Q: How does an antibody grip a site where greasy helical patches sit among charged side chains and a loop with exposed backbone? The target is a bacterial TNase-like domain-containing protein.

Target sequence: MNKRWPLAVLATLLLILPAHTHAKKQYGIATVSKVTSIYDADTFRVNIDGWPAIVGQHVPVRVKGVDAPEIRGKCKTEKHLARVAKQFTVEQLRTAKEIRLTNIERGKYFRLLADVEIDGQLLADKLIKAGIARPYQGGKRETWCY

Starting antibody Fv: VH: QVQLQESGPGLVKPSETLSLTCTVSGFSVTSYFLHWVRQAPGKGLEWLGVIAYNGKTDYNTPFTSRLTISVDTSKNQFSLKLSSVTAADTAVYYCARLKHPGFDHWGQGTLVTVSS VL: EIVLTQSPDFQSVTPKEKVTITCRASQSVLAILHWYQQKPDQSPKLLIKHAGLLQSGIPSRFSGSGSGTDFTLTINSLEAEDAATYYCQQSFSDPWTFGQGTKLEIK

Predicted structure:
Amino acid sequence: MNKRWPLAVLATLLLILPAHTHAKKQYGIATVSKVTSIYDADTFRVNIDGWPAIVGQHVPVRVKGVDAPEIRGKCKTEKHLARVAKQFTVEQLRTAKEIRLTNIERGKYFRLLADVEIDGQLLADKLIKAGIARPYQGGKRETWCY
Amino acid sequence: QVQLQESGPGLVKPSETLSLTCTVSGFSVTSYFLHWVRQAPGKGLEWLGVIAYNGKTDYNTPFTSRLTISVDTSKNQFSLKLSSVTAADTAVYYCARLKHPGFDHWGQGTLVTVSS
Amino acid sequence: EIVLTQSPDFQSVTPKEKVTITCRASQSVLAILHWYQQKPDQSPKLLIKHAGLLQSGIPSRFSGSGSGTDFTLTINSLEAEDAATYYCQQSFSDPWTFGQGTKLEIK
């Protein structure tokens, strides 16, 4: 990957933000042992063999930072984009040599909200760059229907 | 109402730096992935690179050592710098907006000639 | 790098005819392939996104199909204004690439 991410910009943002922002709790790093099902482009279930079995089997994961079209969307455009986006995520997860969850947070309904790294690259970045998802940091979702 | 417009010198000497600016109206440079694409005379389109809403950049492989894309949010502009140019860099340069999916709006293009 | 190969490179066509342009990818791009029209001295214009989705404002005589490695752009009743060069483009994998172009001229 030939991307450049200036370290100085990150350091500047940290100096500006920490005084006024409540930090979200983040829970370590986990290596995915198996992807057990894929619902859509940003939601799938995994096994984490490094976790106790009662909590590490079929763990639901939501990819942090993206809004992907919904499989059950209300229009033909959204349904088509959702199928393409899901197929993209399936291909990325299926061909990955290593899948890591980082910056793990607790989401709704015991779901993990995490950065998903595929062979050292963020799945969110891959989805957004391919034009099949868009950046999302919370709030109101934009329509996929045009 | 969405518009992109390239500007910069049309003539650049070999070994110098080609510098272009894309001025944007009808949207914010912080809301979209913004791209540079070029077209050598009589040739096809070549993707150069992108700057994301968060300042992250990605460049086509042959350009990783020579290309810099940057954004100026106060002027609603983004820019391209290509160093150490040769005659092979003579082209029409386009800036373009990615609106998922595809490049839905392009600037009109500006010809840059690299010549002594 | 994913190479996109268009066929034909050039075609001379009669108005009202059906025109078919193909794009073959060197490896699968799923359906993440787009089509652009470029008229002389103009910037490219998006026609078809994700293989088959018609861009807003594009006439319905344009259509696209395909997935994987083989894609087709169809103009079902050619108009004189459709004389242009057509490009396919993939955004599946870095670096993003364009086909070499297909030039359509009116007889």

A: It has to cover nonpolar surface while giving buried polar groups a partner. All structures and outcomes here are computed, and none is confirmed by experiment. Numbering is sequential along each chain; residues marked heavy or light are the antibody's, and the rest are the target's.

Q: What do heavy Y59G and L98I do together?

A: Heavy Tyr59 has no lasting target contact, and heavy Leu98 only grazes Lys129. The prediction is essentially unchanged, so the starting design stays. Heavy Gly59 makes no steady contact either, heavy Ile98 brushes Lys129 and Gly131, and heavy Pro101 meets Leu81. The differences are probably too marginal to matter.

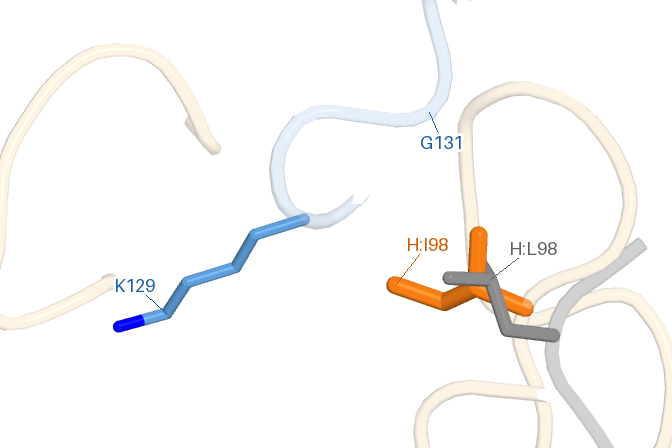
Heavy L98I, with the old side chain gray, the new one orange, and target Lys129 and Gly131 blue. The close-ups each come from a single predicted structure, whose polar contacts are dashed; the text follows the consensus of the predictions, so the two can differ.

Q: And light G52I, in CDR-L2?

A: Light Gly52 has no regular partner on the target. The variant comes out far ahead in the prediction and becomes the best design so far. The isoleucine rests against His80, the pose shifts, and light His50 gains a hydrogen bond to the Gly131 backbone. Both the added helix coverage and the repositioning plausibly help.

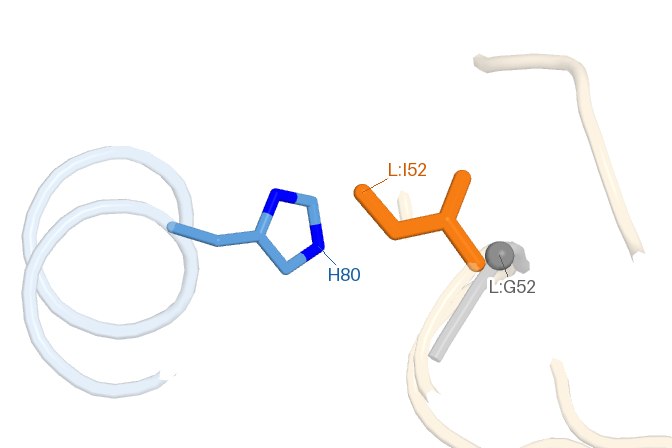
Light G52I with target His80.

Q: On that background, what about heavy Y53S with light S91F?

A: Heavy Tyr53 lies against Ile128 and Pro135, while light Ser91 just reaches Ala130. The pair is strongly disfavored by the calculation and is dropped. Heavy Ser53 only skims Pro135, light Phe91 presses on Ala130, and light His50 loses its bond to Gly131. Lost aromatic packing, crowding near the loop, or both could be responsible.

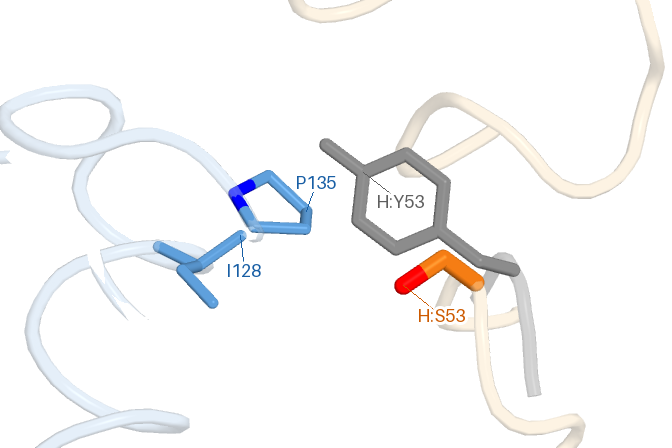
Heavy Y53S with target Ile128 and Pro135.

Q: How does light L53T fare?

A: Light Leu53 covers Thr77, His80 and Leu81 along a helix. The modelled interface deteriorates, so leucine stays. Threonine keeps only faint contact with Thr77 and His80, and is probably too short and polar for this patch.

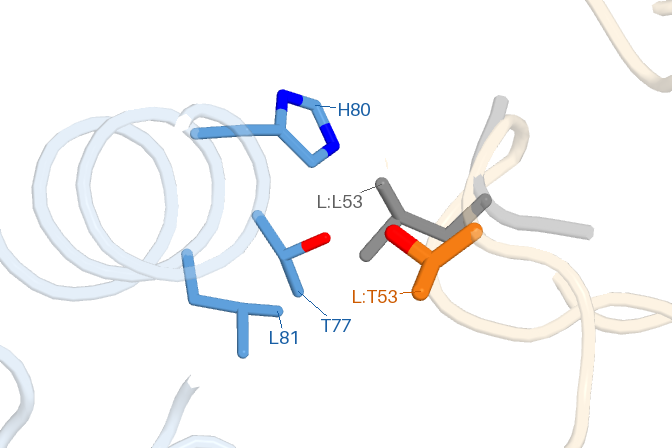
Light L53T with target Thr77, His80 and Leu81.

Q: What happens with light W96F, in CDR-L3?

A: Light Trp96 leans on Lys129. The mutation is favored by the calculation and is carried forward. Phenylalanine keeps that contact, heavy Leu98 settles against Lys129 too, and light Ser91 hydrogen-bonds to the Ala130 backbone. The smaller ring may let its neighbors sit closer.

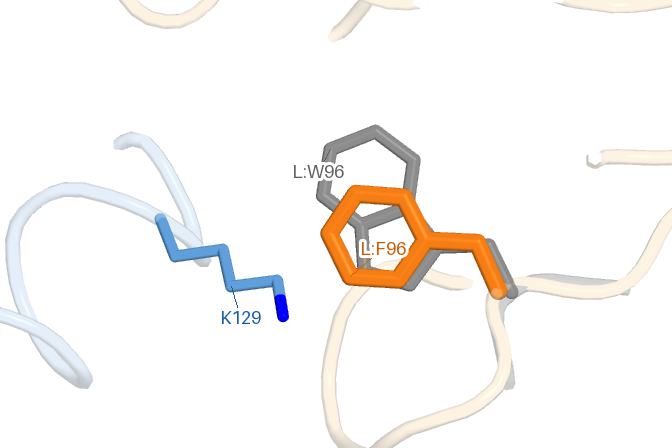
Light W96F with target Lys129.

Q: And heavy F33N, in CDR-H1?

A: Heavy Phe33 rests on Ile128 and Lys129. The variant comes out level and is not kept. Asparagine hardly reaches either residue, but light Ile32 gains packing against Ile132 and light Asp94 against Lys129, which may compensate.

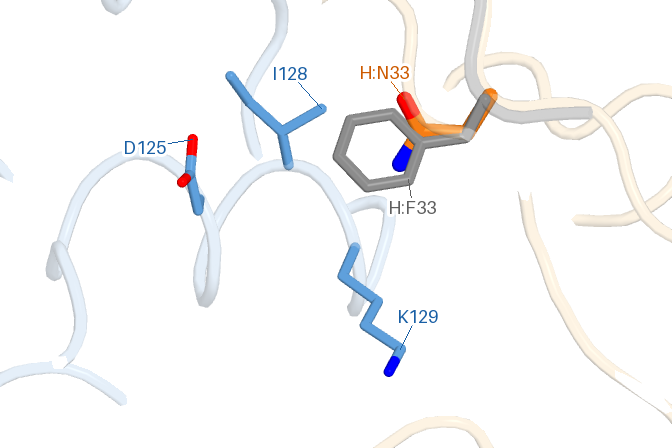
Heavy F33N with target Asp125, Ile128 and Lys129.

Q: Suppose heavy F33N comes with heavy H100D?

A: Heavy Phe33 has those same partners, and heavy His100, in CDR-H3, lies against Arg134. The calculation shows no real preference, and the best design so far stands. Heavy Asn33 again makes little contact, while heavy Asp100 forms a salt bridge with Arg134 and touches Trp144. Heavy Lys99 pairs with Glu142, but losses elsewhere, including the bond from light His50 to Gly131, may cancel these gains.

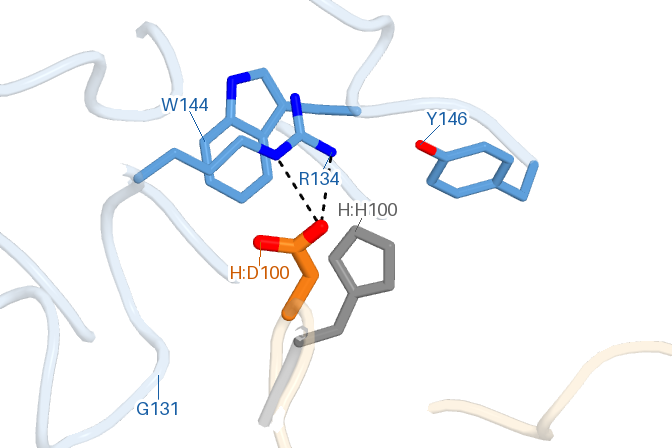
Heavy H100D with target Gly131, Arg134, Trp144 and Tyr146.

Q: What does heavy H100M do alone?

A: It replaces the same histidine beside Arg134. The prediction holds steady, so the mutation is not adopted. Methionine spreads across Gly131, Ile132, Ala133, Arg134 and Trp144, which suggests that broader contact alone earns little on this loop.

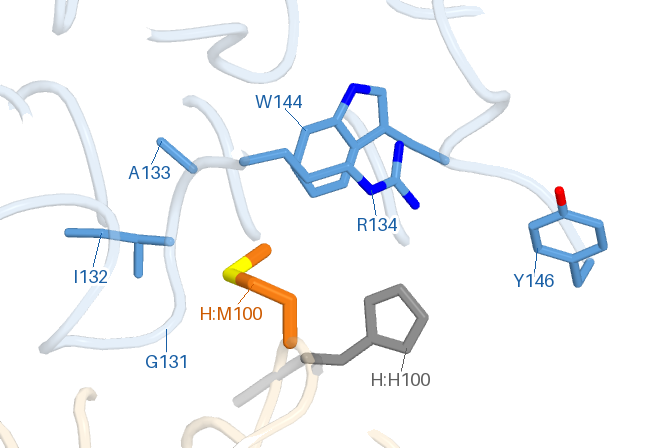
Heavy H100M with target Gly131, Ile132, Ala133, Arg134, Trp144 and Tyr146.

Q: What about light S91D?

A: Light Ser91 hydrogen-bonds to the Ala130 backbone. The modelled interface deteriorates sharply, and serine is retained. Aspartate touches Ala130 without that bond, and light His50 loses its bond to Gly131. A likely reason is that a carboxylate is costly to bury and, unlike a hydroxyl, cannot donate a hydrogen bond to a backbone carbonyl.

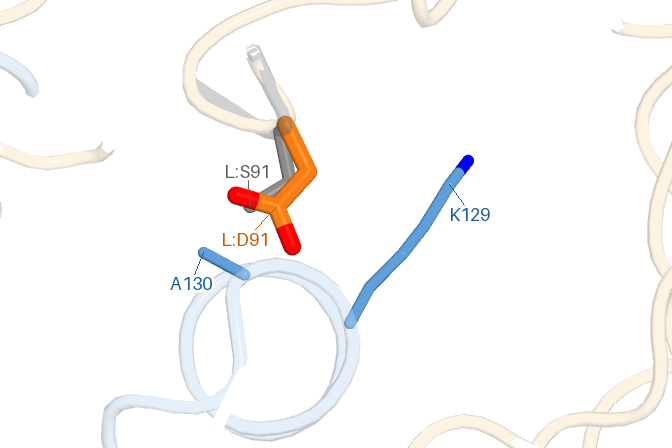
Light S91D with target Lys129 and Ala130.

Q: And heavy D58Q, in CDR-H2?

A: Heavy Asp58 forms a salt bridge with Lys129. The result is about even, and aspartate stays. Glutamine finds no stable partner, while heavy His100 gains a hydrogen bond to Arg134. Either that offsets the loss or the bridge contributes little, as is common for charge pairs exposed to water.

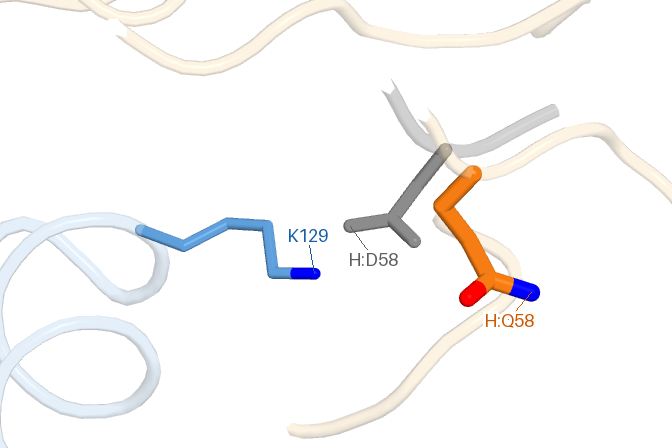
Heavy D58Q with target Lys129.

Q: How about heavy H100E with light L30M?

A: Heavy His100 contacts Arg134, and light Leu30 sits against Gln87 and Phe88. This variant comes out far behind in the prediction and is set aside. Heavy Glu100 bridges to Arg134 and touches Gly131 and Trp144, but also lies near Glu142. Light Met30 keeps the leucine's partners and adds Glu91. Repulsion between the glutamates at heavy 100 and target 142 is plausible, though the methionine could also be at fault.

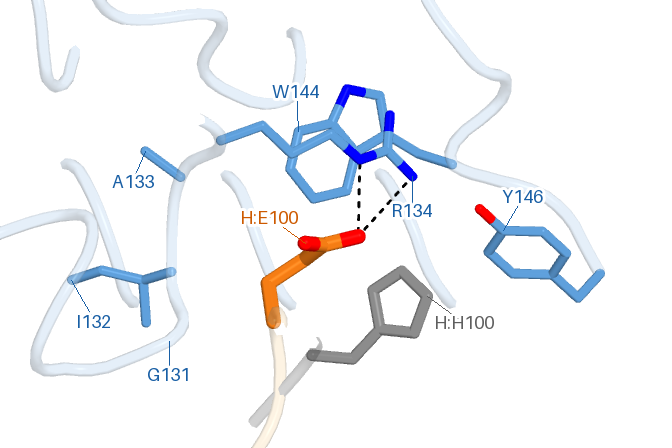
Heavy H100E with target Gly131, Ile132, Ala133, Arg134, Trp144 and Tyr146.

Q: What comes of heavy H100D with heavy P101G?

A: The histidine adjoins Arg134, and the proline lies on Gly131. The modelled interface improves, and both mutations join the best design so far. Heavy Asp100 forms a salt bridge with Arg134, heavy Gly101 brushes Ala130 and Gly131, and light His50 closes in on Gly131. Since aspartate brought no gain alongside heavy F33N, glycine may give CDR-H3 the freedom to use it, but neither mutation is isolated.

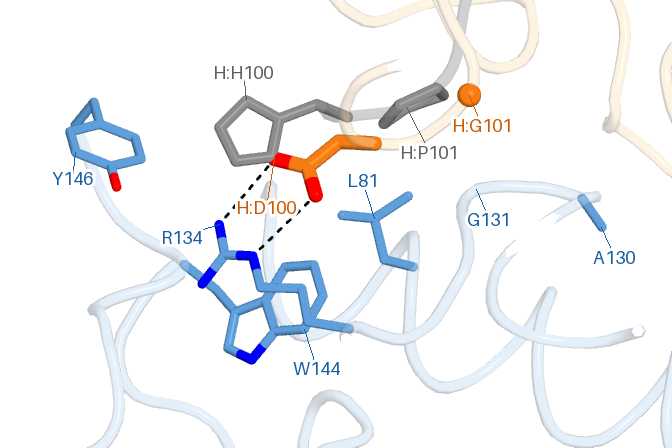
Heavy H100D and P101G with target Leu81, Ala130, Gly131, Arg134, Trp144 and Tyr146.

Q: And heavy F33N with heavy L98F?

A: Heavy Phe33 now covers Asp125, Ile128 and Lys129, and heavy Leu98 meets Lys129. The pair comes out ahead in the prediction and is kept. Heavy Asn33 only grazes Ile128 and Lys129, while heavy Phe98 settles on Ala130. Heavy Asp100 adds contact with Trp144 and a hydrogen bond to Tyr146, and heavy Gly101 bonds to Gly131, backbone to backbone. Relocating the aromatic bulk may seat CDR-H3 better. Heavy F33N alone is neutral on an earlier background, which hints at a role for the new ring, but the two may act together.

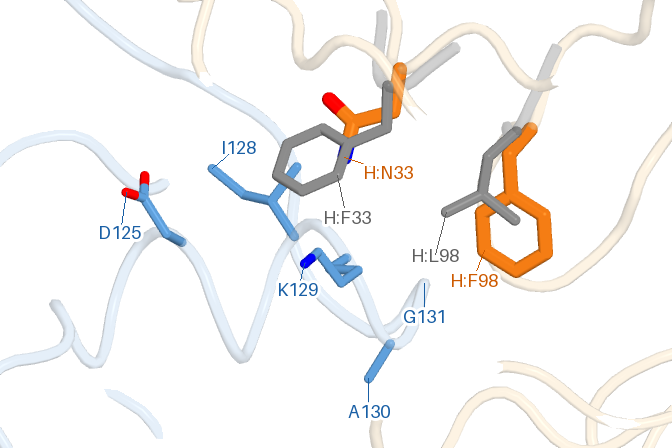
Heavy F33N and L98F with target Asp125, Ile128, Lys129, Ala130 and Gly131.

Q: What does light L53I do?

A: Light Leu53 still spans Thr77, His80 and Leu81. The calculation rates the two about equally, so leucine remains. Isoleucine reaches the same residues, suggesting that nonpolar bulk, which threonine lacks, matters more than branching.

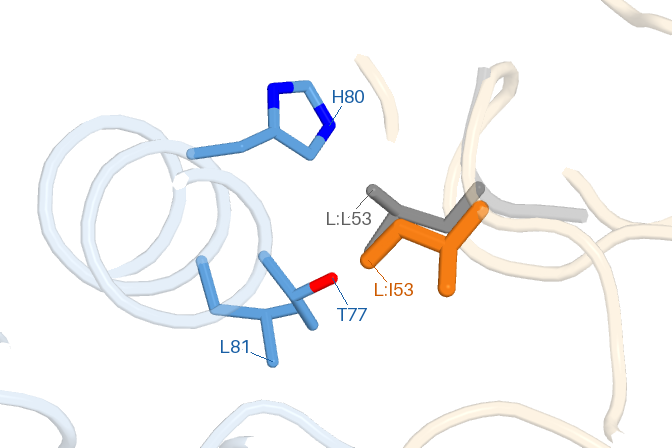
Light L53I with target Thr77, His80 and Leu81.

Q: Which design is best overall?

A: The one carrying light G52I and W96F with heavy F33N, L98F, H100D and P101G. It comes out far ahead of the start, with a confidently predicted interface.

Its sequence: VH: QVQLQESGPGLVKPSETLSLTCTVSGFSVTSYNLHWVRQAPGKGLEWLGVIAYNGKTDYNTPFTSRLTISVDTSKNQFSLKLSSVTAADTAVYYCARFKDGGFDHWGQGTLVTVSS VL: EIVLTQSPDFQSVTPKEKVTITCRASQSVLAILHWYQQKPDQSPKLLIKHAILLQSGIPSRFSGSGSGTDFTLTINSLEAEDAATYYCQQSFSDPFTFGQGTKLEIK

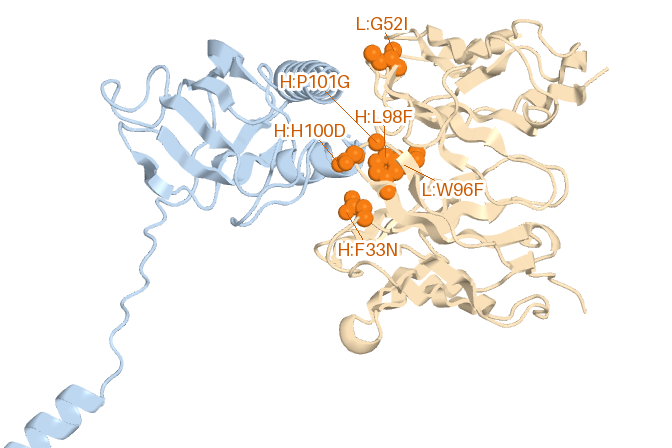
The whole final complex, with the target pale blue, the antibody pale orange, and side chains that differ from the start as orange spheres.

Q: So what does this target want from a binder?

A: Along the helix from Thr77 to Phe88, the predictions favor nonpolar cover: isoleucine at light 52 and leucine or isoleucine at light 53, with light Leu30, Ile32 and Phe92 continuing the contact. At the Ala130 and Gly131 backbone, they favor hydrogen-bond partners, namely a small serine at light 91, light His50 and the backbone of heavy Gly101. Arg134 is suited by heavy Asp100 when that glycine accompanies it. Near Lys129 and Ala130, phenylalanine is preferred at light 96 and, together with heavy Asn33, at heavy 98. Heavy Tyr53 covers Ile128 and Pro135, and salt bridges to Asp125 and Lys129 complete the modelled interface, though the one from heavy Asp58 appears dispensable.

The predictions argue against aspartate at light 91 and threonine at light 53. They also disfavor two combinations in which the blame cannot be divided: heavy Ser53 with light Phe91, and heavy Glu100 with light Met30.